# Designing a nanobody against a Brevibacterium YlxR domain protein

This site on the YlxR domain-containing protein from Brevibacterium posed a problem of mixed chemistry: a binder had to cover leucines, a tryptophan and a methionine while accommodating the charged side chains among them. All structures and changes in binding described here were computed predictions, not measurements.

Target: MVSSNSAPERMCIGCRARAPQNDLLRLVLQTEPLRIAVDEDRALPGRGAWIHPQADCLEKAVKKSAFAAAFKQRIPRSAYEDHGKWLQKMDNK

Starting nanobody: QVQLQESGGGVVGPGGSLRLACAFSGRTFSYFNMAWFRQTPGEERDFVAAINSDGSKTSYGDFVEGRFTITRDNAKNTVNLQMNFLKPEDTADYYCAAFLSVFEGFLIVYWGQGTQVTVSS

A model of the two together, with the target as the first chain:
């Protein structure tokens, strides 16, 4: 049986494997401040990128500059790496 | 459609204990590190505790002072916070969060809706 409306597949920008979009996170770039946001409801405007919710895929994406390619601009580390106040507190024993 | 559902909050006297639970559904739980945060009105969320994806590493905010213990059960898709020797200053909304490590930091991916803990004399 063929379904004409099957869930689409997307390519993970980290490992570059294709997967059903429900297995992936949709990431969007927000401005002011420049941040990569997780778009859980797939309702946020803008260009989307897709990635497995795994640290390995996030690290591959950073090492390969995949965010910059997907969003067509330089993406600073601060846009996707949160060093929140509580993490600094743990580091300053 | 990931859901984080906290439970176990309530009212307790000083010195009492509560056990918070967070049920995770919608994706593979063992991919995620988990954390508890707390918030009082008008304040930023404070870090309480974190546990890595396989449960082998934990960390705690300074104010915990050995009173709380975070655990997880990957077979049941739950994370728990055992809270002992509760003080009035522990009164807050407690939030479960799922996060992924990114080099020297992290990305919070999902937040729960919170459960209220009230410690009153």
């Amino acid at each position: 049986m063929v379904s004409s409306n099957s869930a689409p597949e997307r390519m993970c920008i980290g490992c570059r494997a294709r997967a059903p979009q429900n297995d992936l996170l949709r990431l969007v770039l927000q401005t002011e401040p420049l941040r990569i946001a997780v778009d859980e409801d797939r309702a946020l405007p803008g260009r989307g990128a897709w990635i497995h919710p795994q640290a390995d895929c996030l690290e591959k994406a950073v090492k390969k500059s995949a965010f910059a390619a997907a969003f067509k601009q330089r993406i600073p580390r601060s846009a996707y790496e949160d060093h929140g106040k509580w993490l600094q507190k743990m580091d300053n024993k | 459609q990931v859901q984080l559902q906290e439970s176990g909050g309530g009212v307790v006297g000083p010195g009492g204990s509560l056990r918070l639970a967070c049920a995770f559904s919608g994706r593979t739980f063992s991919y995620f590190n988990m954390a508890w945060f707390r918030q009082t009105p008008g304040e930023e969320r404070d870090f309480v505790a974190a546990i890595n994806s396989d449960g082998s590493k934990t960390s705690y905010g300074d104010f915990v002072e050995g009173r709380f213990t975070i655990t997880r059960d990957n077979a049941k898709n739950t994370v728990n916070l055992q809270m002992n020797f509760l003080k009035p200053e522990d009164t807050a909304d407690y939030y479960c969060a799922a996060f992924l490590s990114v080099f020297e930091g992290f990305l919070i991916v999902y937040w729960g809706q919170g459960t209220q803990v009230t410690v009153s004399s």

Numbering is sequential along each chain. Initially, the binder's CDR1 lay near target Leu25 and Pro53, its framework Phe37 and Phe47 covered target Trp86, and its CDR3 reached across target Leu58 and Tyr80. Each design was compared with the incumbent, the best so far.

1. Swapping in Arg27Pro, Tyr31Asp and Leu100Val gave a design that scored below the starting nanobody. It could not be placed reliably. Proline could not have reproduced the arginine's hydrogen bonds to the backbone of target Asn22 and Leu24, one possible cost.

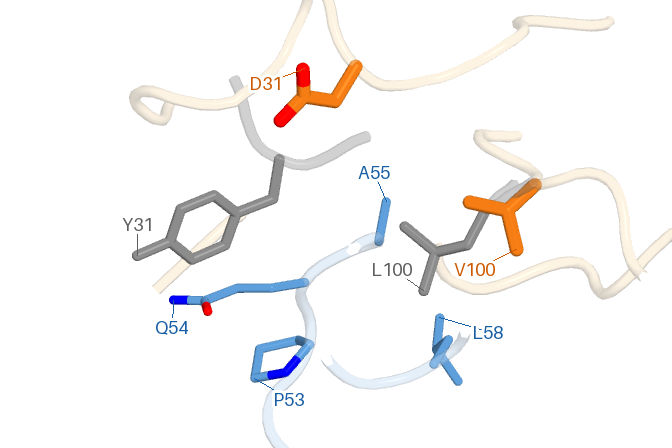
Leu100Val and Tyr31Asp, with old side chains gray, new ones orange, and target Pro53, Gln54, Ala55 and Leu58 blue. Only one of the repeated predictions is pictured each time, with dashes for its possible hydrogen bonds; only those that persist from model to model count as bonds in the text.

2. Ser53Glu, Val102Ser and Phe103Ser scored above the start and became the incumbent. Binder Ser103 hydrogen-bonded to target Glu59, where phenylalanine had rested against Glu59, Val62 and Arg77; a hydroxyl plausibly suited these charged surroundings. Binder Ser102 kept target Leu58 but lost Tyr80, and binder Glu53 made no lasting contact. Backbone bonds to target Glu81 disappeared.

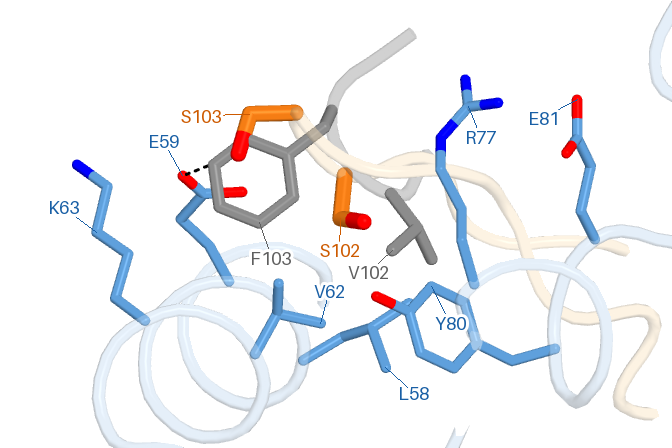
Phe103Ser and Val102Ser beside target Leu58, Glu59, Val62 and Arg77.

3. With Ser59Met and Glu104Leu, the design scored level with the incumbent, which stayed. Methionine exchanged a hydrogen bond to target Trp86's backbone for broader packing, while leucine gave up a salt bridge to target Arg77 and reached Tyr80. Added packing may have offset lost polar bonds.

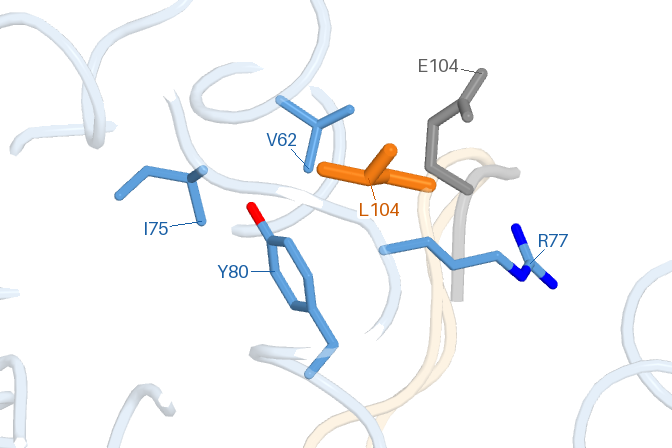
Glu104Leu near target Val62, Arg77 and Tyr80.

4. Gly105Pro with Ile108Leu scored far below the incumbent and yielded no dependable complex. The glycine had lacked steady contacts, and the isoleucine had touched target Asp82. Proline might have strained CDR3, but contacts did not explain the result.

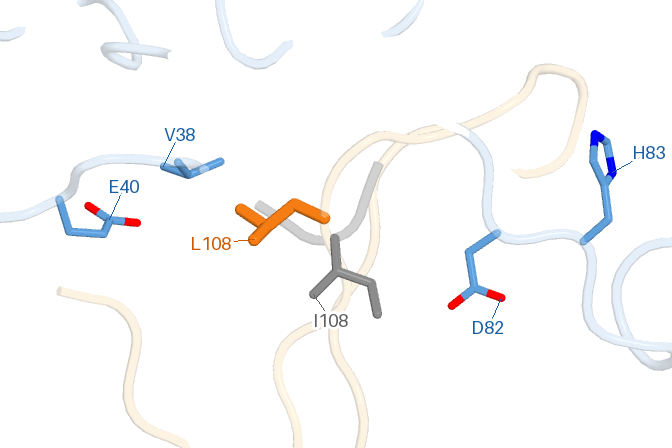
Ile108Leu near target Val38, Glu40, Asp82 and His83.

5. The CDR2 swaps Ala50Leu, Ile51Phe and Ser59Tyr scored far below the incumbent, leaving the binding geometry uncertain. The small alanine and serine had sat against target Trp86 and Met90, so crowding was a plausible cause.

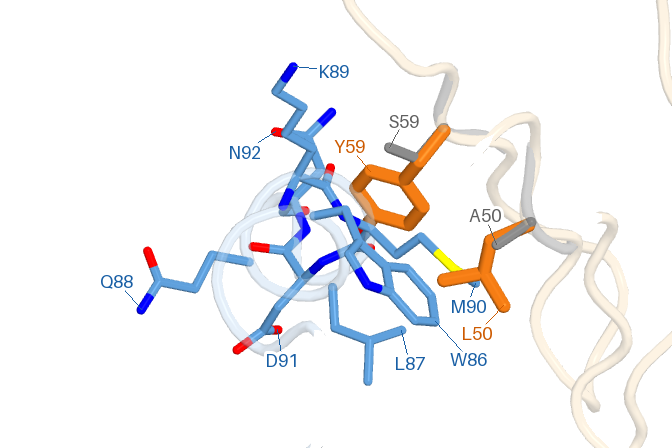
Ser59Tyr and Ala50Leu overlaid on the earlier pose, with target Trp86 and Met90.

6. Pairing Phe99Ala with Phe106Leu scored below the incumbent. Both rings had covered target Trp86 and Leu87. Alanine only grazed that tryptophan, while leucine kept both partners but lost target Glu81, Asp82 and His83. New contacts elsewhere apparently did not compensate.

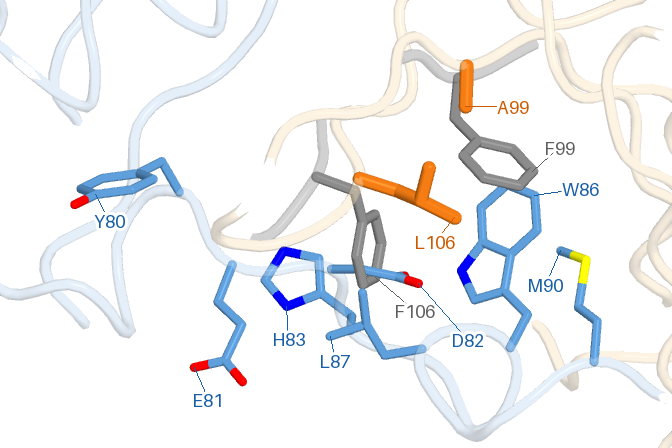
Phe106Leu and Phe99Ala with target Asp82, Trp86 and Leu87.

7. A design carrying Ser59Gly and Gly105Ala scored above the incumbent and replaced it. Glycine surrendered the hydrogen bond to target Trp86, but binder Ser56 and Thr58 now paired backbone to backbone with target Lys93 and Asp91. Removing the side chain may have let the target's tail settle along CDR2. Alanine also added packing against target Leu58, so either swap could have contributed.

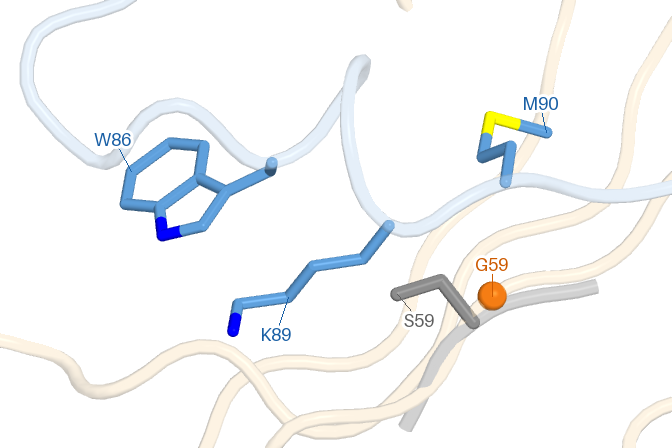
Ser59Gly beside target Trp86, Lys89 and Met90.

8. Thr28Phe and Phe106Lys together scored below the new incumbent. The introduced phenylalanine found target Asp23, Leu25 and Pro53, where threonine had made no steady contact. Lysine kept the backbone bond to target Tyr80 but lost Asp82. CDR2's backbone pairing with the tail also vanished, perhaps outweighing the gains.

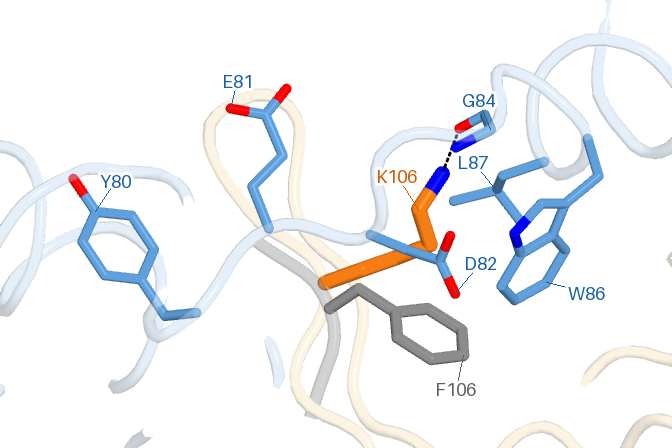
Phe106Lys among target Tyr80, Asp82, Trp86 and Leu87.

9. Combining Phe32Trp, Ser101Gly and Phe106Pro scored far below the incumbent. Proline, which has no amide hydrogen, lost the backbone bond to target Tyr80; tryptophan lost target Pro53, and glycine lost target Leu87. The binder shifted, and its Arg27 no longer bonded to the target backbone.

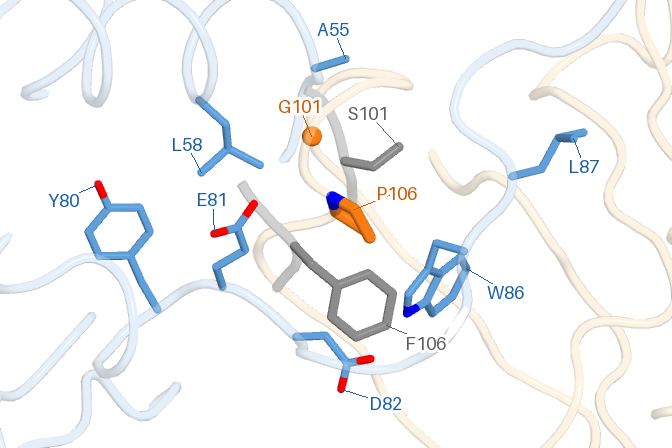
Phe106Pro and Ser101Gly with target Leu58, Tyr80, Trp86 and Leu87.

10. Gly59Ser, Ser102Leu and Glu104Arg scored far below the incumbent, with no trustworthy placement. The glutamate had formed a salt bridge with target Arg77, so reversing its charge may have introduced repulsion. Leucine also added bulk where serine had fitted against target Leu58 and Glu59.

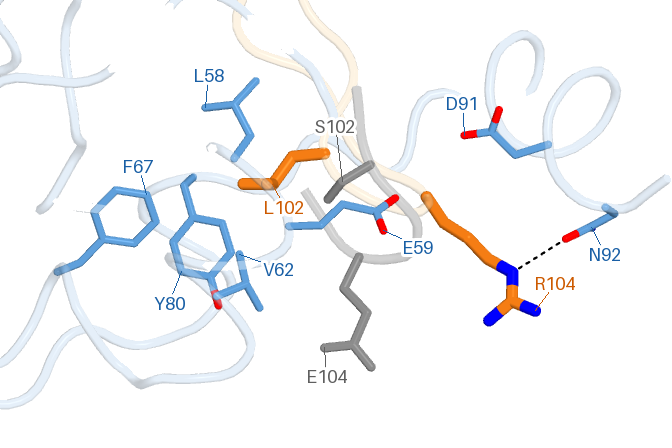
Ser102Leu and Glu104Arg with target Leu58, Glu59 and Val62.

11. Two serine swaps, Lys57Ser and Gly59Ser, scored far below the incumbent. Lysine had lain along target Met90 and Asp91, which its replacement merely brushed. Although binder Ser59 met target Met90, the backbone bond to target Lys93 was lost, suggesting a looser predicted hold on the tail.

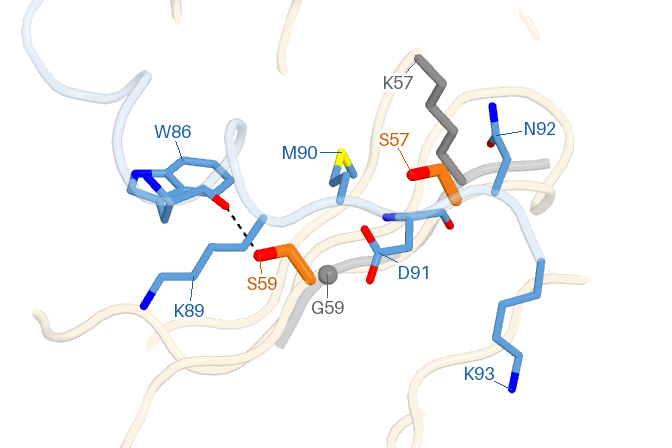
Lys57Ser and Gly59Ser beside target Met90, Asp91 and Lys93.

12. The design with Ala50Tyr, Gly55Pro and Tyr110Asp scored far below the incumbent. Its position was unresolved, but the old contacts suggested hazards: bulk against target Met90, a constrained backbone where glycine had bonded to target Lys93, and negative charge beside target Glu40.

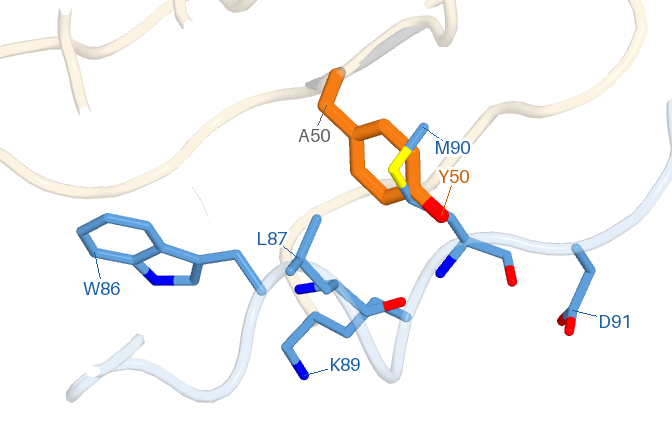
Ala50Tyr overlaid on the earlier pose, with target Trp86, Leu87 and Met90.

13. Tyr31Lys, Gly59Ser and Phe106Lys scored below the incumbent. Binder position 31 lost a glancing contact with target Pro53, and serine met target Lys89. Binder Lys106 touched target Asp82 without a salt bridge and left Trp86. Hydrogen bonds to the backbone of target Leu24 and Lys93 also disappeared, possibly contributing.

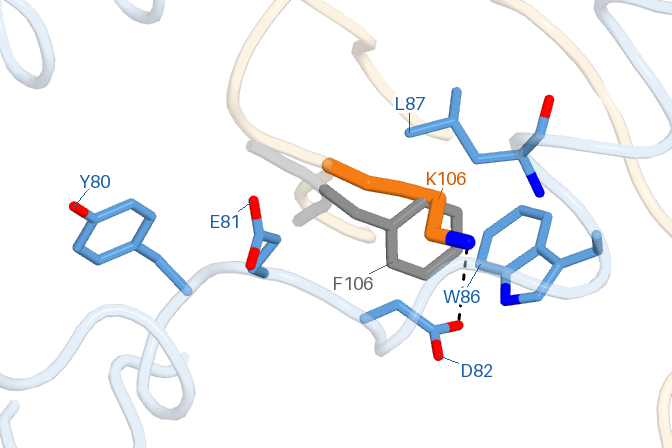
Phe106Lys near target Tyr80, Asp82 and Trp86.

14. Asn33Leu paired with Phe106Lys scored above the incumbent, and both swaps were carried forward. Where asparagine had lacked a steady partner, leucine nestled against target Leu87 and Met90. Lysine left target Leu87 but retained Trp86 and the Tyr80 backbone bond, and formed a salt bridge with Asp82. Since earlier lysine designs had lost, its value seemed to depend on context, perhaps on leucine covering the nonpolar surface it vacated.

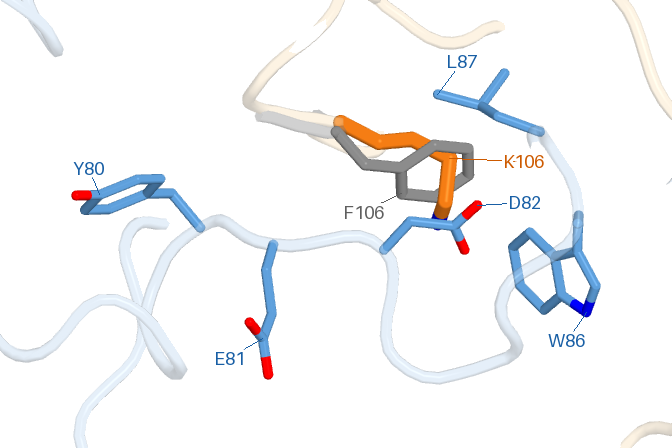
Phe106Lys with target Tyr80, Asp82, Trp86 and Leu87.

15. With Gly59Arg and Leu100Ser, the design scored far below the incumbent and had no reliable arrangement. Serine probably could not replace leucine's packing against target Leu25, Pro53, Gln54 and Leu58, while arginine brought bulk and like charge near target Lys89.

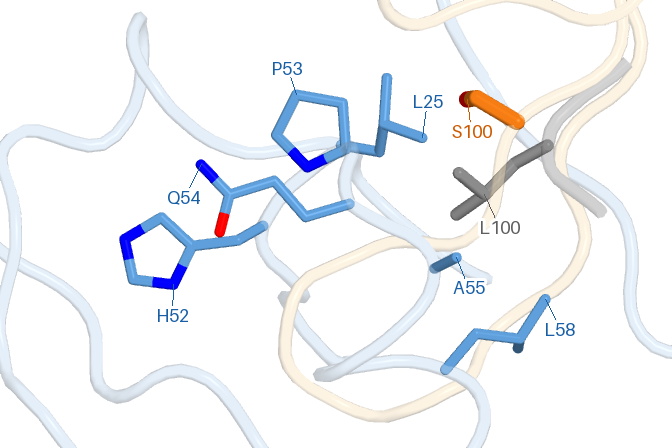
Leu100Ser overlaid on the earlier pose, with target Leu25, Pro53 and Leu58.

16. Ser103Asn and Leu107Ser scored far below the incumbent, and no convincing complex emerged. The leucine had occupied a hydrophobic patch of target Ile36, Val38, Leu58 and Tyr80, probably a poor home for serine. Asparagine may also have disturbed the hydrogen bonds to target Glu59.

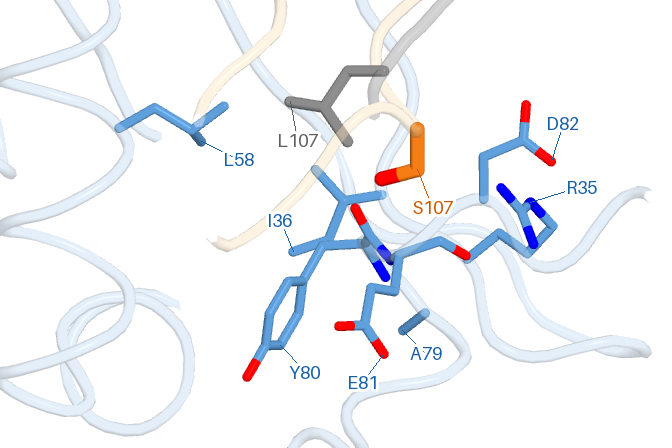
Leu107Ser near target Ile36, Leu58 and Tyr80.

Design 14 was the overall best, scoring far above the start with a confidently predicted interface. It carried Asn33Leu, Ser53Glu, Ser59Gly, Val102Ser, Phe103Ser, Gly105Ala and Phe106Lys.

Final nanobody: QVQLQESGGGVVGPGGSLRLACAFSGRTFSYFLMAWFRQTPGEERDFVAAINEDGSKTGYGDFVEGRFTITRDNAKNTVNLQMNFLKPEDTADYYCAAFLSSSEAKLIVYWGQGTQVTVSS

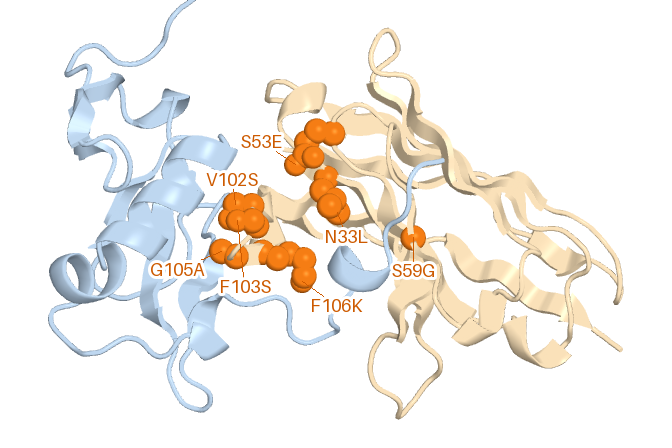
The final complex, with the target pale blue, the binder pale orange and side chains differing from the start as orange spheres.

The predictions favored nonpolar cover for two target surfaces. Binder Leu100, Ala105, Leu107 and Val109 covered the region around target Leu25, Val38, Leu58 and Tyr80, while binder Leu33, Phe37, Phe47 and Phe99 covered that around target Trp86, Leu87 and Met90. Nearby, they favored matched polar partners: binder Ser102 and Ser103 for target Glu59, binder Glu104 for target Arg77, binder Arg27 for the target backbone and Glu40, and binder Lys106, when accompanied by Leu33, for target Asp82. Along the target's tail, they favored a CDR2 with small Ala50 and Gly59, a long Lys57 and backbone free to pair.

Because swaps came in groups, these individual preferences remained inferences. The changes to avoid, by the same predictions, were prolines in the contacting loops, bulk at binder position 50, serine in place of the CDR3 leucines, and new charges facing like charges on the target.